A phenylalanine on a helix of the PTS lactose/cellobiose transporter subunit IIA from Collinsella offers a broad, greasy ring for a binder to cover. The binder here is a nanobody of 116 residues, numbered sequentially along the chain rather than by an antibody scheme. Every structure is predicted, and each mutation is judged by a computed rating of the interface, not by experiment.

Target sequence: MDKRAQRCLVALAQQQKGYCTMTPDEELQVFKLISTAGTAKSAYMEAIKHAKDGRADKSPALIADGDANFLESHDVHLEMISSAAQGVNAPASLIQVHAEDQLMATEVTKAFARELVDLYRMIDAMQNRIDELEKKVNAA

Starting nanobody: EVQLQASGGGLVQAGGSLRLSCAASRSISDLLMMGWYRQAPGKQRELVASILVSGSTVYPDSVKGRFAISRDNAENTVYLQMNSLKPEDTAVYYCNTATWDFLVFWGQGTQVTVSS

In silico complex, binder last:
Amino acid sequence: MDKRAQRCLVALAQQQKGYCTMTPDEELQVFKLISTAGTAKSAYMEAIKHAKDGRADKSPALIADGDANFLESHDVHLEMISSAAQGVNAPASLIQVHAEDQLMATEVTKAFARELVDLYRMIDAMQNRIDELEKKVNAA
Amino acid sequence: EVQLQASGGGLVQAGGSLRLSCAASRSISDLLMMGWYRQAPGKQRELVASILVSGSTVYPDSVKGRFAISRDNAENTVYLQMNSLKPEDTAVYYCNTATWDFLVFWGQGTQVTVSS
């Protein structure tokens, strides 16, 4: 157990604030950020999977769902930044740090989702051309 | 991937109670987070309860003291106990879950209608 986790356990046992305890408002914001950013990430990943599986026509709606949730996650993140600017010097909890990292992971996933869907559409088009050429060869 | 099935909605009079269930397609003991959300017509979806893998829970003020989230790892099911229901609790209720790498999966909604 690292020293940060040990100090967190000690603070909880002694009911000391400022080491690992989030306020109820901070907990709510973190849960909202996880939900919105995670929903966006899942939508982007599903769009890629559908394209990989030959169902790329389903991908644009999923990318739009991802974009809407990603925008909402930025609104939640702005609220978190605004709350921090009010001069609270509490240490960040591990879940807050993880939520920030996953927001960045979602942004990367967003950036690649459209490109990967387009790539799978190109692969499908190439396969269709190969199938048509094979039909011509086999008919001879 | 996690598939979720929400159930238990219905029509209830103000002051009444309902218990919603959210059954998962896999073990929930190692999922990071599970939660309940609601969306009323013309409003944004809002969080009403969430539970971490540690058992820690969070509620917004609008439902605190009236709603309780719980889980049964053996049944792979998350529950929302809703007490002292008000007409403003009328909404479609959705459950979700998050994996440790923040993939979030949603169930289909179940309608809750609270009559005055």

In the starting model, the nanobody's Met33, Ser50, Leu52 and Val58 gather around that ring, the target's Phe31. CDR3 lies farther along the same helix, from the target's Ile34 to Ser42, and also reaches its His98 and Gln102. The baseline is the best design so far, and each mutant is made from it and compared with it.

## Mutant 1: L32S

L32S, in CDR1, scores below the baseline. The nanobody's Leu32 only grazes the target's Ile95, yet with serine the complex cannot be modelled reliably. So light a contact hardly explains the drop, though the leucine may help shape its loop. Leu32 stays.

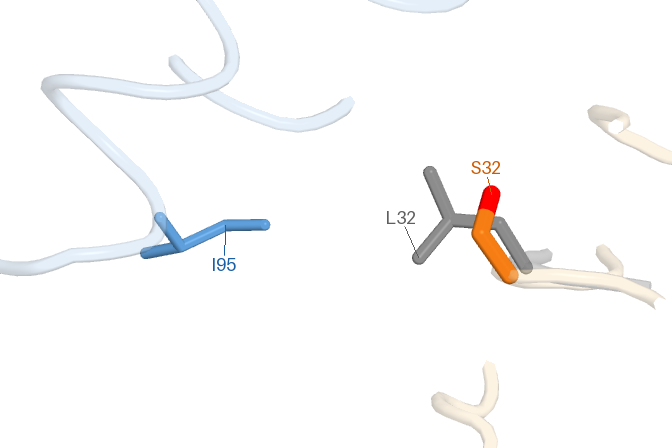
L32S beside the target's Ile95, with the old side chain in gray, the new one in orange and target residues in blue. Throughout, dashed lines are the polar contacts of just the one model drawn; the discussion ignores those that don't recur across predictions.

## Mutant 2: V104R

With V104R in CDR3, the mutant scores level with the baseline. Valine lies against the target's Gly38 and Thr39, with backbone hydrogen bonds to Gly38 and Ser42. Arginine loses the bond to Gly38, keeps the one to Ser42, and adds others to Thr39 and the Ser35 backbone.

Elsewhere, the nanobody's Leu32 gains contact with the target's Ile34 and His98, and its Ser56 bonds to Glu27. However, its Asn96 lets go of Ser35, and its Leu47 and Val58 leave Leu28. Gains and losses appear to cancel, and valine is retained.

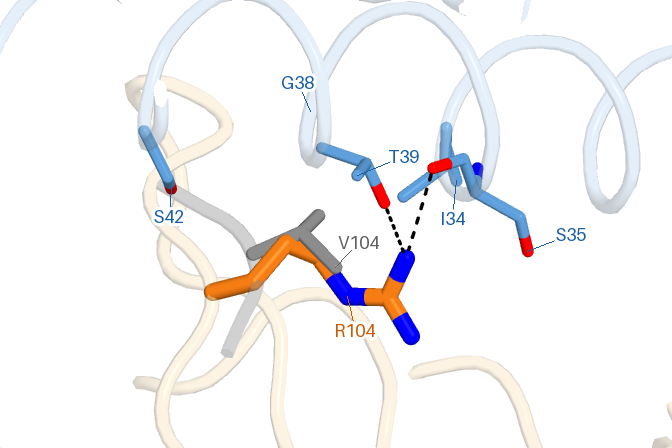
V104R with the target's Ile34, Ser35, Gly38, Thr39 and Ser42.

## Mutant 3: A98N

A98N, also in CDR3, scores above the baseline. Alanine scarcely reaches the target's Ile34, whereas the longer asparagine rests against it. The nanobody's Leu32 also settles against the target's Ile34 and His98, and its Met33 meets Ser35. In exchange, its Tyr37 loses a hydrogen bond to Ser35, Leu47 leaves Leu28, and Leu52 leaves Phe31. A snugger fit around Ile34 plausibly outweighs these losses. This mutant becomes the baseline.

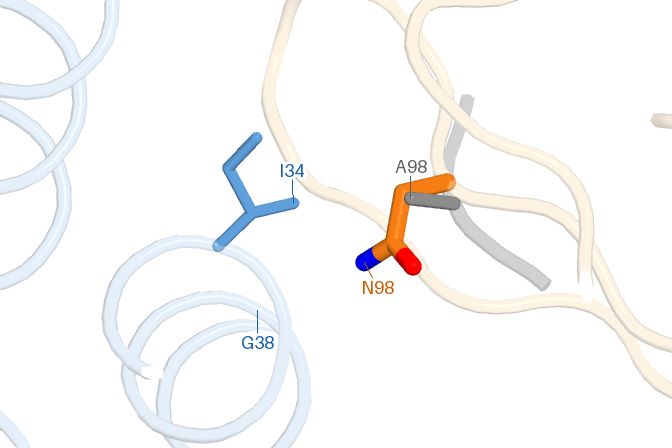
A98N with the target's Ile34 and Gly38.

## Mutant 4: N98L

At the same position, N98L scores far below the baseline. Asparagine sits against the target's Ile34, but leucine leaves the nanobody without a dependable placement. Leucine might seem the natural partner for isoleucine, and it is close to asparagine in size. The position may need the flat, polar amide, or lack room for a fork of methyl groups. Asn98 is kept.

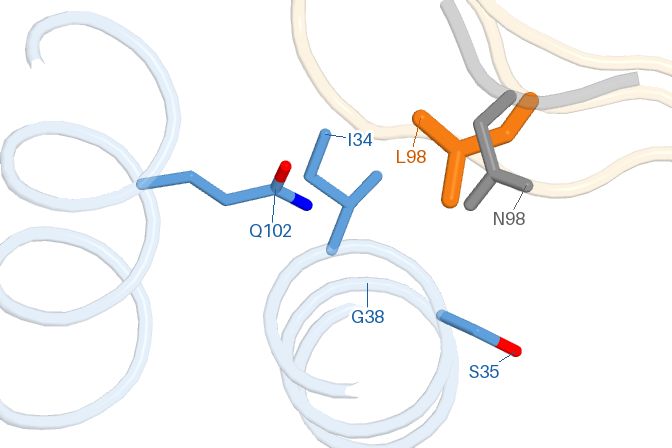
N98L with the target's Ile34, Ser35, Gly38 and Gln102.

## Mutant 5: S56G

The CDR2 mutation S56G scores above the baseline. In the current baseline, serine touches the target's Glu27 and hydrogen-bonds to it. Glycine gives up the bond and only brushes the glutamate, while the nanobody's Val58 gains contact with Phe31. An exposed hydrogen bond can be worth little because water competes for it, and a smaller, more flexible residue may let CDR2 sit better. Gly56 is carried forward alongside Asn98.

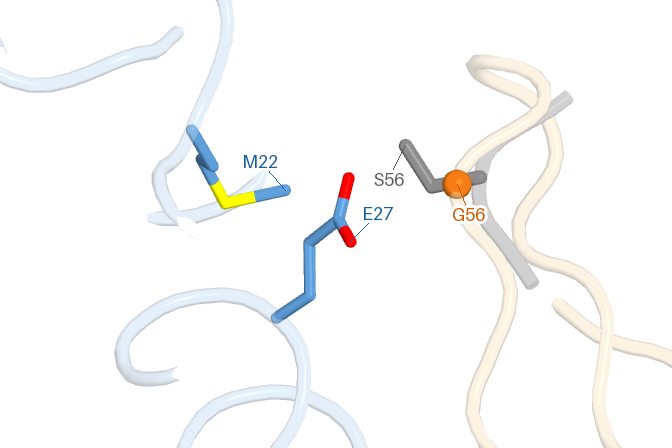
S56G with the target's Met22 and Glu27.

## Mutant 6: V58F

V58F, two residues along, scores far below the baseline. Valine and phenylalanine both lie against the target's Leu28 and Phe31, so the identity of the partners does not explain the result. One possibility is that valine already fills the space and a ring strains the fit. Val58 remains.

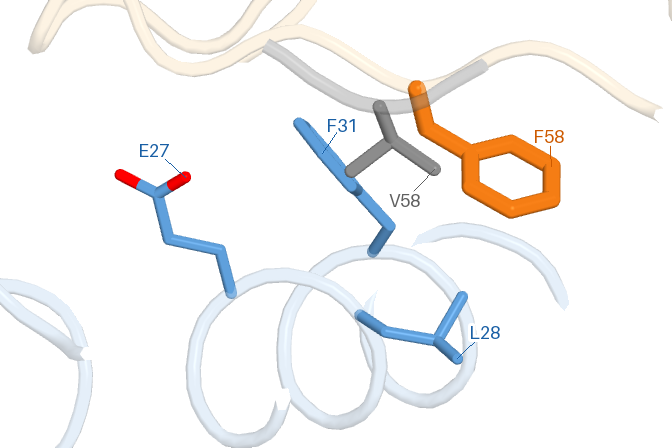
V58F with the target's Glu27, Leu28 and Phe31.

## Mutant 7: M33Y

Placing M33Y in CDR1 gives a mutant that scores far below the baseline. Methionine covers the target's Phe31 and Ile34, and tyrosine adds Ser35, but the surrounding interface shifts. The nanobody's Leu52 moves from the target's Val30 to Ile95, and its Asn98 bonds to Gln102. Its Phe102 trades the target's Ile34 for Asp101, and its Trp100 loses a backbone hydrogen bond to His98. A rigid ring probably displaces neighbours that flexible methionine accommodates. The mutation is dropped.

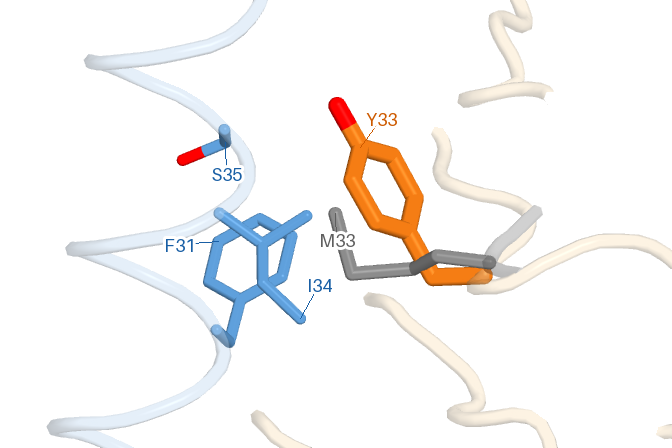
M33Y with the target's Phe31, Ile34 and Ser35.

## Mutant 8: F102I

F102I, in CDR3, scores far above the baseline. Phenylalanine sits between two target helices, touching Ile34, Ala37 and Gly38 on one and Ala99 and Gln102 on the other. Isoleucine keeps all of these except Ala99, and the nanobody's neighbouring Leu103 now reaches the target's Ser42. Alanine and glycine leave a shallow hollow on a helix, and a compact hydrophobic side chain may fit it better than a ring, letting the loop lie closer. Ile102 joins Asn98 and Gly56 in the baseline.

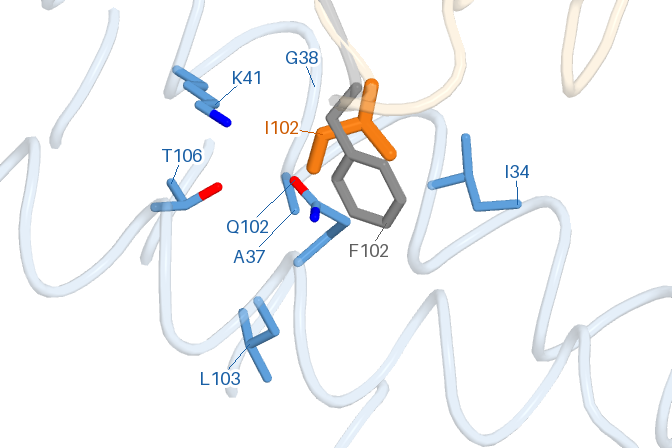
F102I with the target's Ile34, Ala37, Gly38, Lys41, Gln102, Leu103 and Thr106.

## Mutant 9: G56R

Back in CDR2, G56R scores far below the baseline. Glycine makes only glancing contact with the target's Glu27, and the arginine mutant yields no trustworthy complex. Opposite charges might be expected to attract here, but a long side chain may crowd the target, or the loop may need glycine's backbone freedom. Gly56 stays.

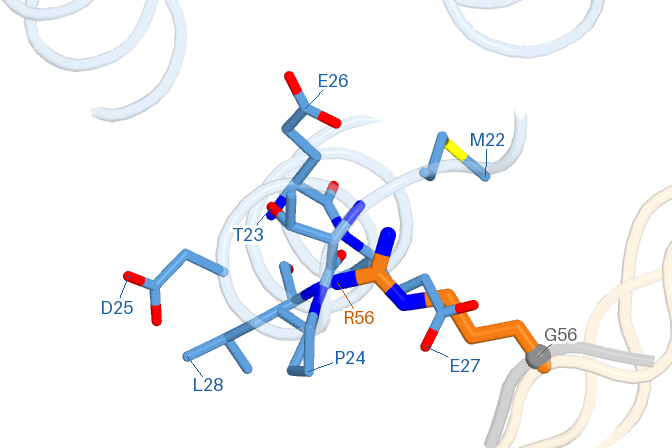
G56R, laid onto the earlier design's pose, with the target's Met22, Thr23, Pro24, Asp25, Glu26, Glu27 and Leu28.

## Mutant 10: L103A

The CDR3 mutation L103A scores below the baseline. Leucine lies across the target's Lys41 and Ser42, while alanine loses Lys41 and hardly meets Ser42. The stem of a lysine is a useful nonpolar surface despite its charged tip, and uncovering it is the likely cost. Leu103 is retained.

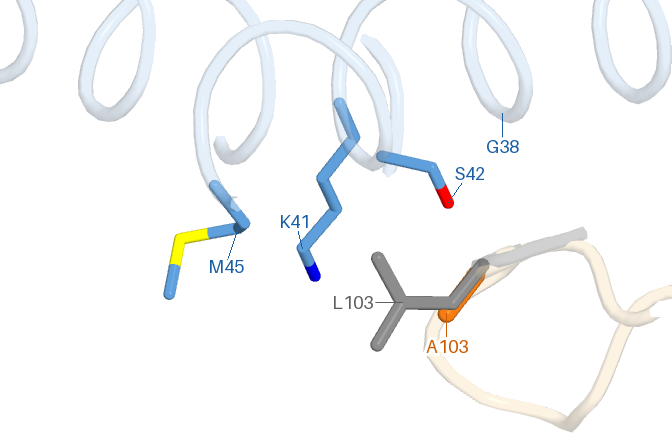
L103A with the target's Gly38, Lys41, Ser42 and Met45.

## Mutant 11: G56K

G56K scores far below the baseline. In place of glycine's faint contact with the target's Glu27, there is no binding arrangement that the prediction can settle on. Glycine now leads serine, and both long, positive residues fare badly, which suggests that smallness or flexibility matters more here than pairing with the glutamate. The baseline is unchanged.

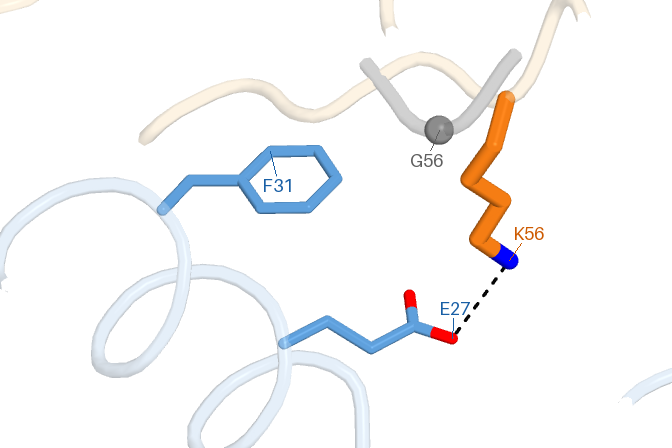
G56K with the target's Glu27 and Phe31.

## Mutant 12: L103F

L103F scores about even with the baseline. Phenylalanine preserves leucine's contacts with the target's Lys41 and Ser42 and extends to Met45, to no evident benefit. Taken with the alanine result, this suggests that the position needs enough bulk to cover Lys41 and Ser42 and tolerates more. Leucine stays.

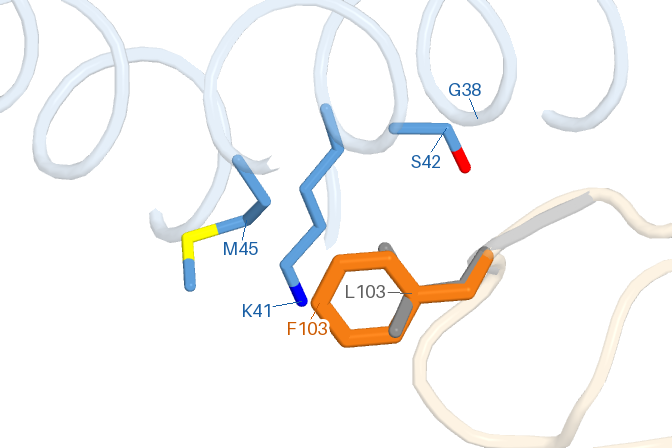
L103F with the target's Gly38, Lys41, Ser42 and Met45.

## Mutant 13: M33W

With M33W, the design scores far below the baseline. Methionine now spans the target's Phe31, Ile34 and Ser35, whereas tryptophan gives no credible docked structure. As with tyrosine, a broad ring seems too much for this central position. Met33 is kept.

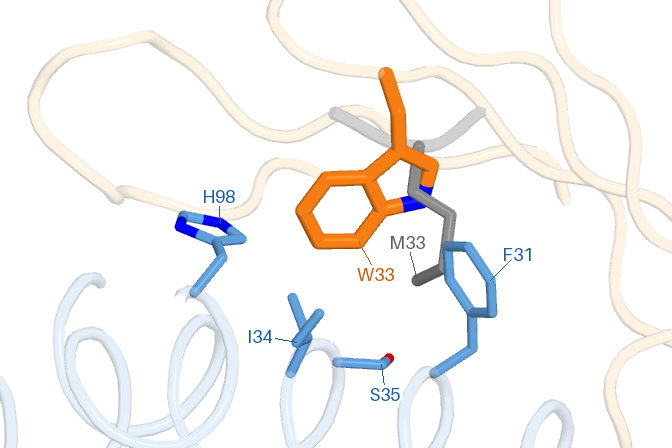
M33W with the target's Phe31, Ile34, Ser35 and His98.

## Mutant 14: W100S

W100S, in CDR3, scores on a par with the baseline. Tryptophan leans on the target's His98 and hydrogen-bonds to it through the backbone. Serine loses the packing but keeps the bond, while the nanobody's Leu32 and Leu52 pick up the target's Ile95, and Leu52 also meets Glu27. Either the ring contributes little or these new contacts compensate. Trp100 remains.

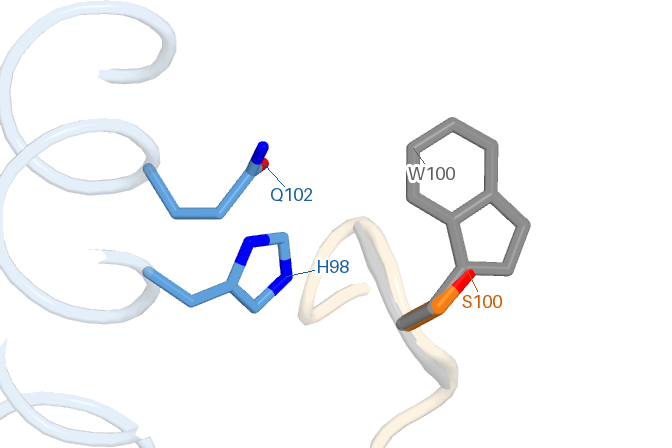
W100S with the target's His98 and Gln102.

## Mutant 15: M33Y

M33Y, this time on the baseline carrying Ile102, again scores far below it. Methionine's contacts with the target's Phe31, Ile34 and Ser35 give way to a complex too uncertain to interpret. The smaller residue at the nanobody's position 102 has apparently not made room for tyrosine, and Met33 stays.

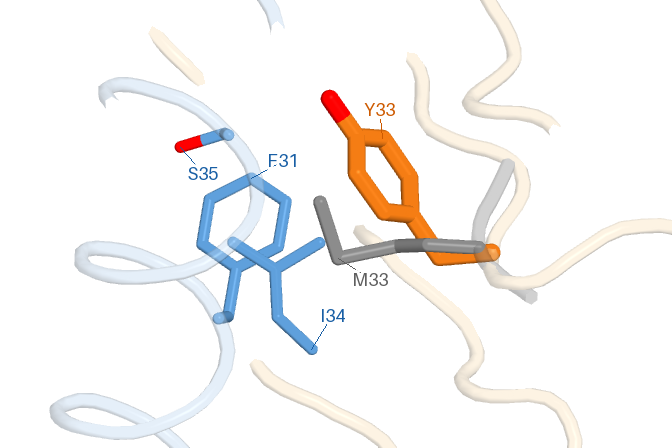
M33Y with the target's Phe31, Ile34 and Ser35.

## The resulting design

The best design carries S56G, A98N and F102I. It scores far above the starting nanobody, and its interface is predicted with confidence.

Final nanobody: EVQLQASGGGLVQAGGSLRLSCAASRSISDLLMMGWYRQAPGKQRELVASILVSGGTVYPDSVKGRFAISRDNAENTVYLQMNSLKPEDTAVYYCNTNTWDILVFWGQGTQVTVSS

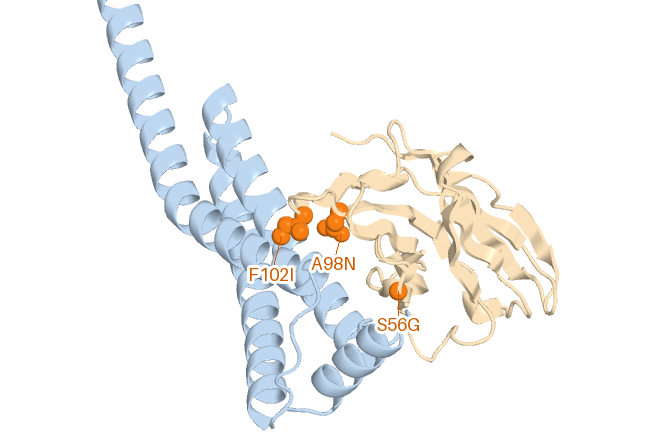
The whole final complex, with the target in pale blue, the nanobody in pale orange and the side chains that differ from the start as orange spheres.

## What this target wants

The predictions favor a close, largely nonpolar fit along the target helix from Leu28 to Ser42. The target's Phe31 is surrounded by the nanobody's Met33, Leu47, Ser50 and Val58, and its Ile34 by Leu32, Met33, Asn98 and Ile102. Backbone hydrogen bonds from CDR3 to the target's His98, Lys41 and Ser42 complete the modelled interface.

On the nanobody, the preferred side chains are leucine at 32, flexible methionine at 33, glycine at 56, compact valine at 58 and asparagine at 98. Isoleucine at 102, in place of phenylalanine, gives the largest predicted gain. Position 103 does best with a sizeable hydrophobic residue, while 100 accepts serine and 104 accepts arginine with little change.

The models argue against aromatic rings at the nanobody's positions 33 and 58, long positive side chains at 56, leucine at 98, serine at 32 and alanine at 103. Near the target's Phe31 and Ile34, they favor side chains that fit the available space over those that simply offer more surface.